The binder covered a surface made mostly of loops, where arginine side chains sat beside nonpolar patches rich in proline and a short stretch of helix. This surface belonged to a bacterial dinitrogenase iron-molybdenum cofactor biosynthesis domain-containing protein, and the binder was a nanobody. All structures and binding effects described here were predicted, and none was measured.

Target sequence: MAHVAIPVFRSRIAPVFDSCLRVLLIHIENDHEIKRTELRFDNLSSSERIAALQRAGVTTLICGGISEVLHTMLQSSGVCTITGIAGHVEEVLAAFLANRLDEPQFYMPGRRASRERPLPDPRGSLK

Starting nanobody, numbered sequentially rather than by an antibody scheme: DVQLVESGGGLVQPGGSLRLSCAYSGSISSIFFVDWYRQAPGKERELVAGIEFGSSGYADSTNYADSVKGRFTISRDSAKNTVYLQMNSLKPEDTAVYYCNAFLGSGGDYGEYWGQGTQVTVSS

A model of the two together, with the target as the first chain:
Amino acid sequence: MAHVAIPVFRSRIAPVFDSCLRVLLIHIENDHEIKRTELRFDNLSSSERIAALQRAGVTTLICGGISEVLHTMLQSSGVCTITGIAGHVEEVLAAFLANRLDEPQFYMPGRRASRERPLPDPRGSLK
Amino acid sequence: DVQLVESGGGLVQPGGSLRLSCAYSGSISSIFFVDWYRQAPGKERELVAGIEFGSSGYADSTNYADSVKGRFTISRDSAKNTVYLQMNSLKPEDTAVYYCNAFLGSGGDYGEYWGQGTQVTVSS
Repeated sequence: MAHVAIPVFRSRIAPVFDSCLRVLLIHIENDHEIKRTELRFDNLSSSERIAALQRAGVTTLICGGISEVLHTMLQSSGVCTITGIAGHVEEVLAAFLANRLDEPQFYMPGRRASRERPLPDPRGSLK
Repeated sequence: DVQLVESGGGLVQPGGSLRLSCAYSGSISSIFFVDWYRQAPGKERELVAGIEFGSSGYADSTNYADSVKGRFTISRDSAKNTVYLQMNSLKPEDTAVYYCNAFLGSGGDYGEYWGQGTQVTVSS
């Protein structure tokens, strides 16, 4: 059984995980979505975000930009991270289930095919 | 100092066409997407069309509300820092203020920006 977390902004993957307000939690069995719920990340600290994902049994996070600090914390917690992803949630999820999420149409701006680029640092001033 | 400025609105007869422009300016490092929204009097703002800015060398992805599919086309010209909404076969129900919306990076920060809107009126 797998739980995939997807930070969202409206119908899209949230461009920045560190400040996202909502996370879809998708329960997958045999490569099919069987259940979907939503986690609220309003006013959560970095450590509270990690704890929430751990309590929800998240095994994989699919996200856009993420700070190096949060990325390291998630990896240390045993969460598999797929970073630098952009696009609409349903298309991204379908691609994930089909093992096509490494295709360039899902790359956030500035990411290049065939290698990972450093993620944008979200610690600049928030808008 | 990022700005989004819409233009190209106006009065048009049913069946007519308009092209809206969203010119973006300022210190912009990257653009994730640009959307067109519209809001008719007494109604909530609704998504009309969106364009994902593709990575270098890859085509942009577009999406449309069902009510405008086949009639409206979103596109961009990055040399002119502009996103367009070509609106064909206009109907009275397309009457609204149209807003440009973007999520982009500037000066190490990422955020959402809105234009001021441009009026489109479809009336005989």

In the starting model, the binder's Asp35 and Glu52 formed salt bridges with target Arg12, while its Tyr37, Asn101 and Glu112 engaged target Arg10. Aromatic residues from all three CDR loops supplied most of the packing. Each trial modified the baseline, meaning the best design up to that point, and was compared with it.

The first trial put isoleucine in place of Phe32, which lay against target Pro15, Met108 and Pro109, and glutamate in place of Asp35, a partner of target Arg12. This CDR1 variant ranked far lower and could not be placed reliably. Both substitutions conserved chemical character, so shape or reach may have mattered.

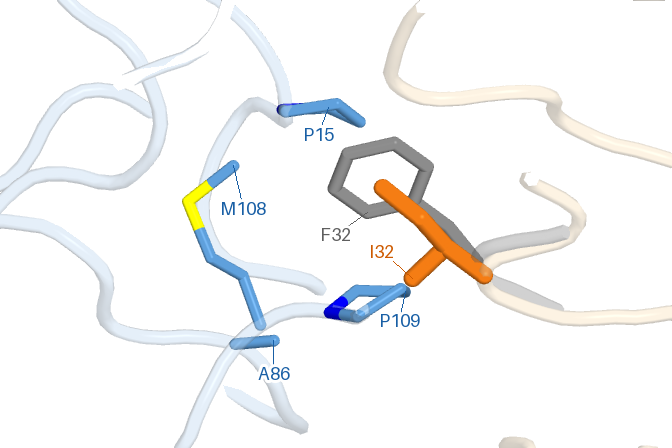
Isoleucine in place of Phe32, overlaid on the earlier pose near target Pro15, Met108 and Pro109, with the old side chain gray, the new orange and target residues blue. In every panel, a dashed line is a polar contact in that particular model; the text goes by what most predictions agree on, which may be fewer bonds.

Next came leucine in place of Phe32, on the same patch, with lysine in place of Tyr58, a CDR2 residue resting on target Pro104. The pair was computed to be unfavorable. No convincing binding arrangement emerged, possibly because two aromatic packing surfaces had gone at once.

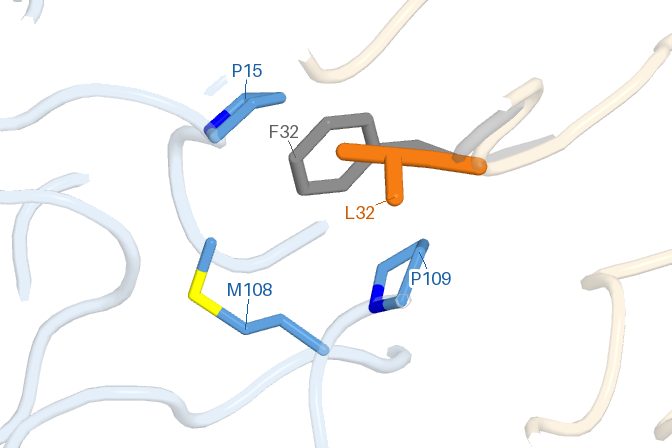
Leucine in place of Phe32, overlaid on the earlier pose near target Pro15, Met108 and Pro109.

The third trial combined glutamine in place of Asp35, beside target Arg12, with histidine in place of Phe103, which reached from CDR3 to target Phe9 and Pro15. This was predicted to be severely damaging, and the binder's position became uncertain. Either the lost charge or the more polar ring could have been responsible.

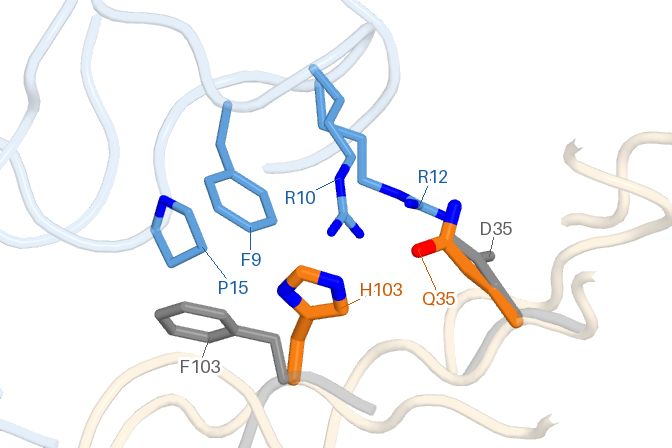
Histidine in place of Phe103 and glutamine in place of Asp35, overlaid on the earlier pose near target Phe9, Arg12 and Pro15.

In CDR2, the fourth trial introduced glutamate in place of Gly50, which only grazed target Arg12, and threonine in place of Ile51, which had no lasting contact. The modelled interface improved, and both entered the baseline. Glu50 formed a salt bridge with target Arg12 and a hydrogen bond to target His88, while Thr51 merely brushed the arginine. The acid therefore seemed the likelier contributor, though it was not tested alone. Meanwhile binder Glu52 kept only its salt bridge, and binder Phe32 lost contact with target Met108.

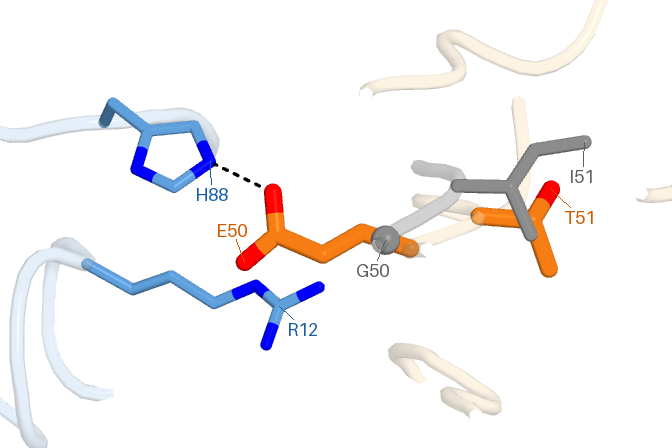
Glutamate in place of Gly50 and threonine in place of Ile51, with target Arg12 and His88.

The fifth trial made a single substitution, phenylalanine in place of Tyr58, over target Pro104. It ranked lower. The ring still met the proline, so the hydroxyl appeared to contribute something that the contacts did not explain.

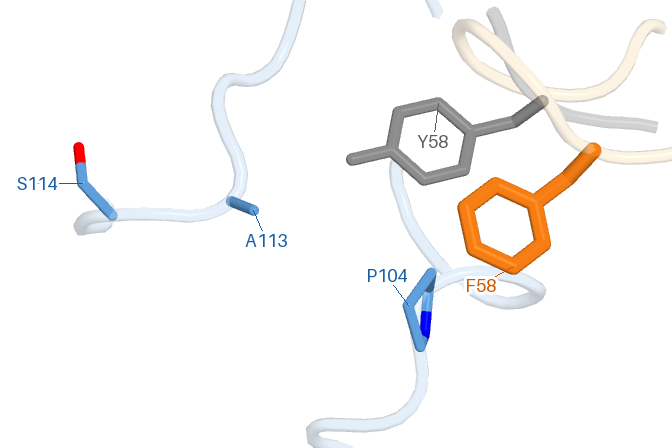
Phenylalanine in place of Tyr58, with target Pro104, Ala113 and Ser114.

Methionine in place of Phe33, which touched target Phe9 and Arg12, was then paired with arginine in place of Tyr110, a CDR3 contact for target Val16. The modelled interface deteriorated. Met33 now met target Phe9 and Pro15, and Arg110 reached target Val16, Ile66 and Ser67. The binder had shifted, however, losing hydrogen bonds from its Glu50 to target His88 and its Asn101 to target Arg10, which may have outweighed the new contacts.

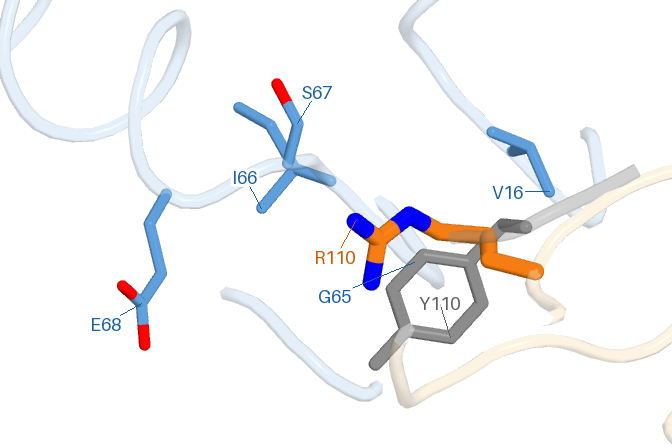
Arginine in place of Tyr110 near target Val16, Ile66 and Ser67, with the old binder overlaid on the new pose.

The seventh trial used lysine in place of Tyr58, at target Pro104, and arginine in place of Glu112, which touched target Phe9 and paired with target Arg10. The combination was computed to be strongly unfavorable and gave no dependable placement. Repulsion between the arginines was plausible, although the lysine could also have contributed.

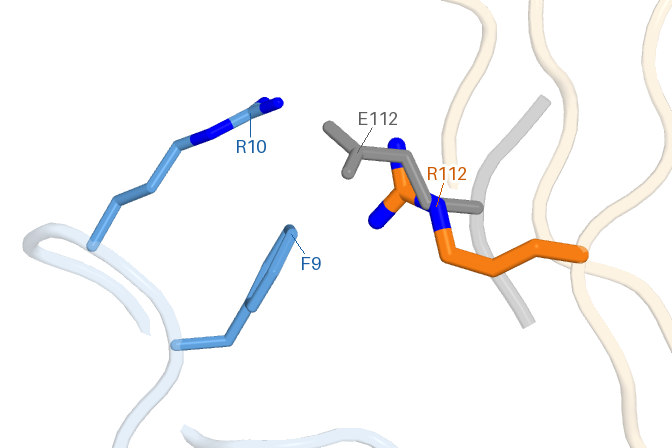
Arginine in place of Glu112, with target Phe9 and Arg10.

The eighth trial tested only glutamine in place of Glu52, then salt-bridged to target Arg12. It was predicted to be highly advantageous and became the baseline. Gln52 hydrogen-bonded to that arginine and settled against target Ala86, while binder Phe32 lost target Pro109. With the binder's Asp35 and Glu50 already serving the arginine, a third carboxylate had probably cost more in repulsion and desolvation than it returned. An amide could keep a polar contact without that charge.

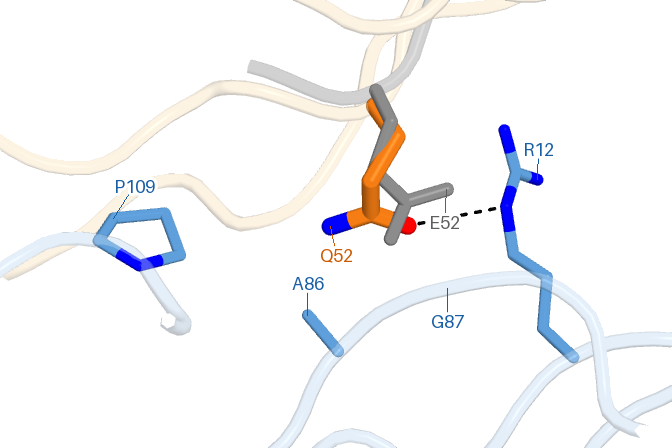
Glutamine in place of Glu52, with target Arg12 and Ala86.

Tryptophan in place of Phe32, now resting on target Pro15, came next, with leucine in place of Phe53, which skimmed target Tyr107 and Pro109. The design ranked much lower. Trp32 spread across target Pro15, Ala86, Met108 and Pro109, while Leu53 made no consistent contact. Perhaps the larger ring fitted poorly, or Phe53 had supported CDR2; broader contact was evidently not enough.

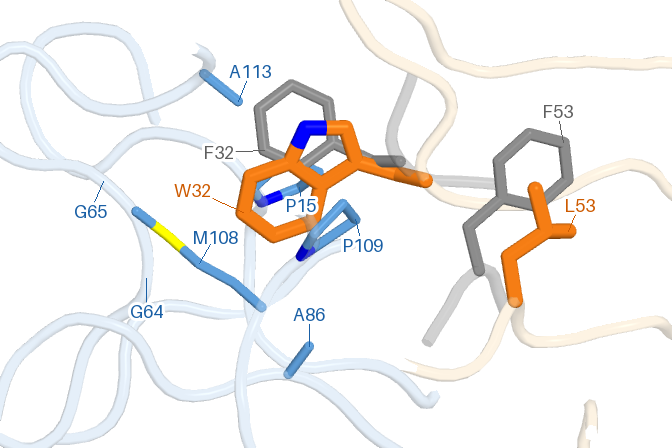
Tryptophan in place of Phe32 and leucine in place of Phe53, with target Pro15, Ala86, Met108 and Pro109.

The tenth trial set glutamate in place of Phe33, against target Phe9 and Arg12, and proline in place of Tyr58, against target Pro104 and Ala113. The modelled interface deteriorated sharply, leaving no trustworthy arrangement. Besides removing two rings, the pair may have crowded the arginine with acids again or distorted the CDR2 backbone.

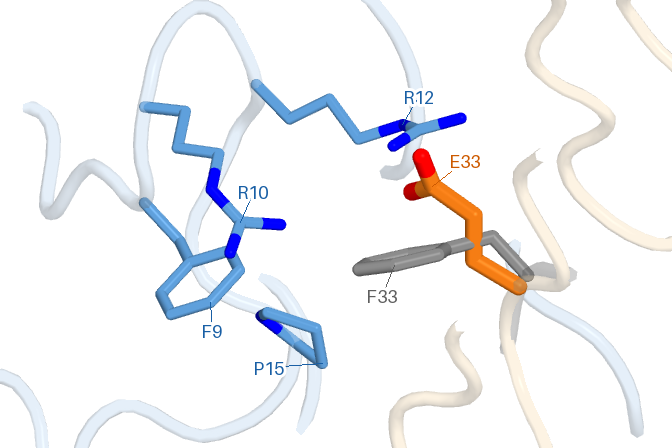
Glutamate in place of Phe33, overlaid on the earlier pose near target Phe9 and Arg12.

In the eleventh trial, tyrosine in place of Phe33, at target Phe9 and Arg12, accompanied leucine in place of Ser55, which touched target Tyr107 and hydrogen-bonded to the backbone of target Arg111. Together they were predicted to be very damaging, and the complex was poorly defined. Both added bulk, so either site may have lacked room.

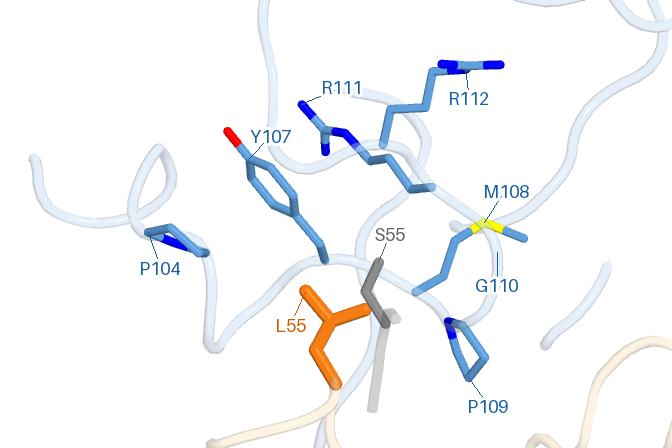
Leucine in place of Ser55, beside the target loop from Tyr107 to Arg112.

The twelfth trial put asparagine in place of Ser55, at that same target loop, and arginine in place of Ser29, which lightly touched target Ser125. It ranked far below the baseline. Asn55 hydrogen-bonded to the backbone of target Met108 and Arg111, and Arg29 found no stable partner. These contacts did not explain the loss, though extra positive charge may have suited this arginine-rich surface poorly.

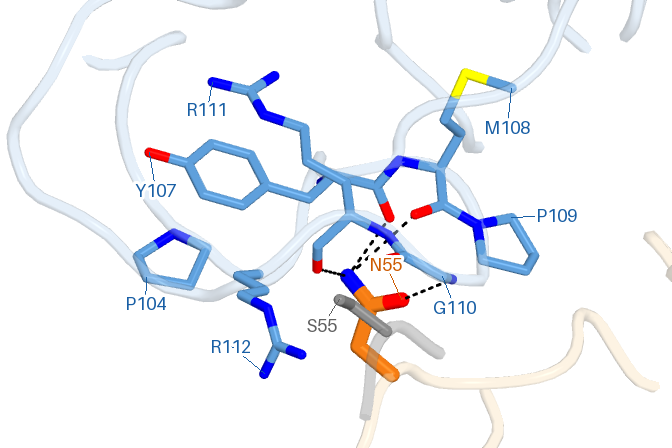
Asparagine in place of Ser55, with target Tyr107, Met108 and Arg111.

Isoleucine in place of Phe32, at target Pro15, was next combined with histidine in place of Tyr110, at target Val16. The result was computed to be highly unfavorable. Ile32 touched target Pro15 and Pro109, but His110 had no persistent contact, and binder Ser55 lost its hydrogen bond. Poorer coverage of the nonpolar patch was a likely cause.

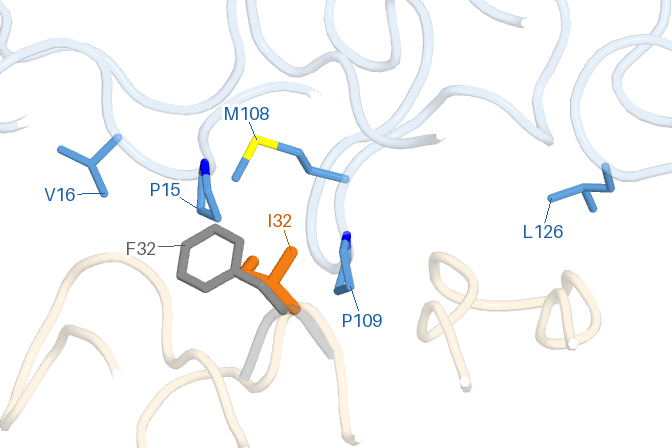
Isoleucine in place of Phe32, with target Pro15, Val16 and Pro109.

The fourteenth trial introduced leucine in place of Gln52, which engaged target Arg12 and Ala86, and serine in place of Tyr58, which covered target Pro104 and Ala113. The modelled interface deteriorated greatly. Leu52 lay against target Ala86 and Gly87 but could not hydrogen-bond to the arginine, Ser58 scarcely reached the proline, and binder Ser55 again lost its bond. Both polar and packing losses could have counted.

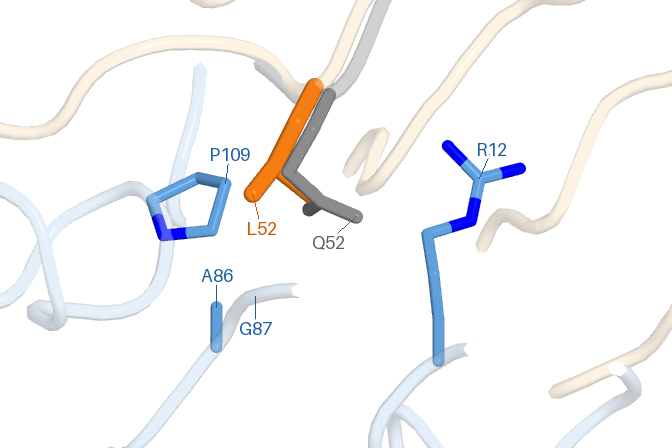
Leucine in place of Gln52, with target Arg12, Ala86 and Gly87.

The fifteenth trial put isoleucine in place of both Ser30 and Gly57, neither of which had a regular target contact. The pair was computed to be favorable and was carried forward. Ile30 met target Pro109, Ile57 nestled among target Pro104, Tyr107 and Ala113, and binder Tyr58 gained target Gln105. Added nonpolar burial probably helped, though the two contributions could not be separated. The hydrogen bond from binder Ser55 disappeared here too, suggesting it was dispensable.

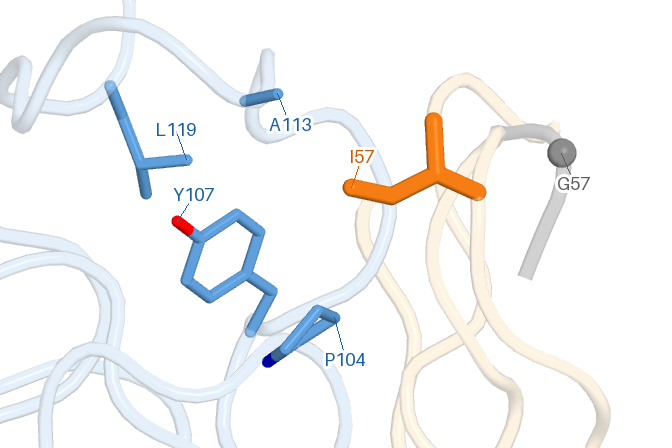
Isoleucine in place of Gly57, with target Pro104, Tyr107 and Ala113.

The sixteenth trial paired valine in place of Phe32, now on target Pro15 and Val16, with glutamate in place of Gly108, a CDR3 residue just touching target Arg123. It ranked far lower, with no reliable binding geometry. Valine may have been too short, or the loop may have needed glycine's flexibility.

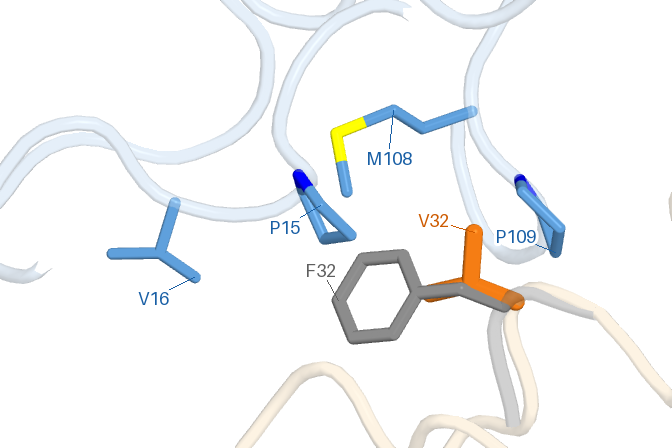
Valine in place of Phe32, with target Pro15 and Val16.

The best design was therefore that of the fifteenth trial, carrying Ile30, Glu50, Thr51, Gln52 and Ile57. It ranked far higher than the starting nanobody, and its interface was predicted with confidence.

Final sequence: DVQLVESGGGLVQPGGSLRLSCAYSGSISIIFFVDWYRQAPGKERELVAETQFGSSIYADSTNYADSVKGRFTISRDSAKNTVYLQMNSLKPEDTAVYYCNAFLGSGGDYGEYWGQGTQVTVSS

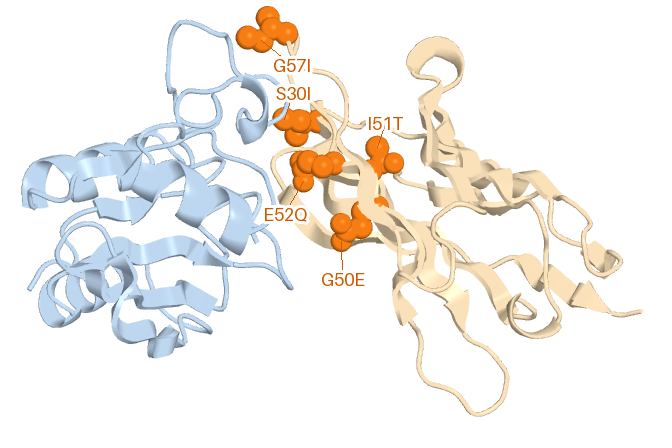
The final complex, with the target pale blue, the binder pale orange and side chains that differ from the start as orange spheres.

Overall, the predictions favored a balanced set of acids and amides around the target's arginines. Binder Asp35 and a neutral Gln52 served target Arg12, Glu50 bonded to target His88, and Asn101 and Glu112 held target Arg10. They also favored binder aromatics at 32, 33, 103 and 110 over target Phe9, Pro15 and Val16, with tyrosine at 58, a small serine at 55 and isoleucines at 30 and 57 along the target stretch from Pro104 to Ala113. The clearest things to avoid were an acid at 52 alongside those at 35 and 50, and loss of the hydroxyl at 58. Replacing Phe32 or the other interface rings and adding positive charge were also disfavored, although that evidence came only from paired substitutions.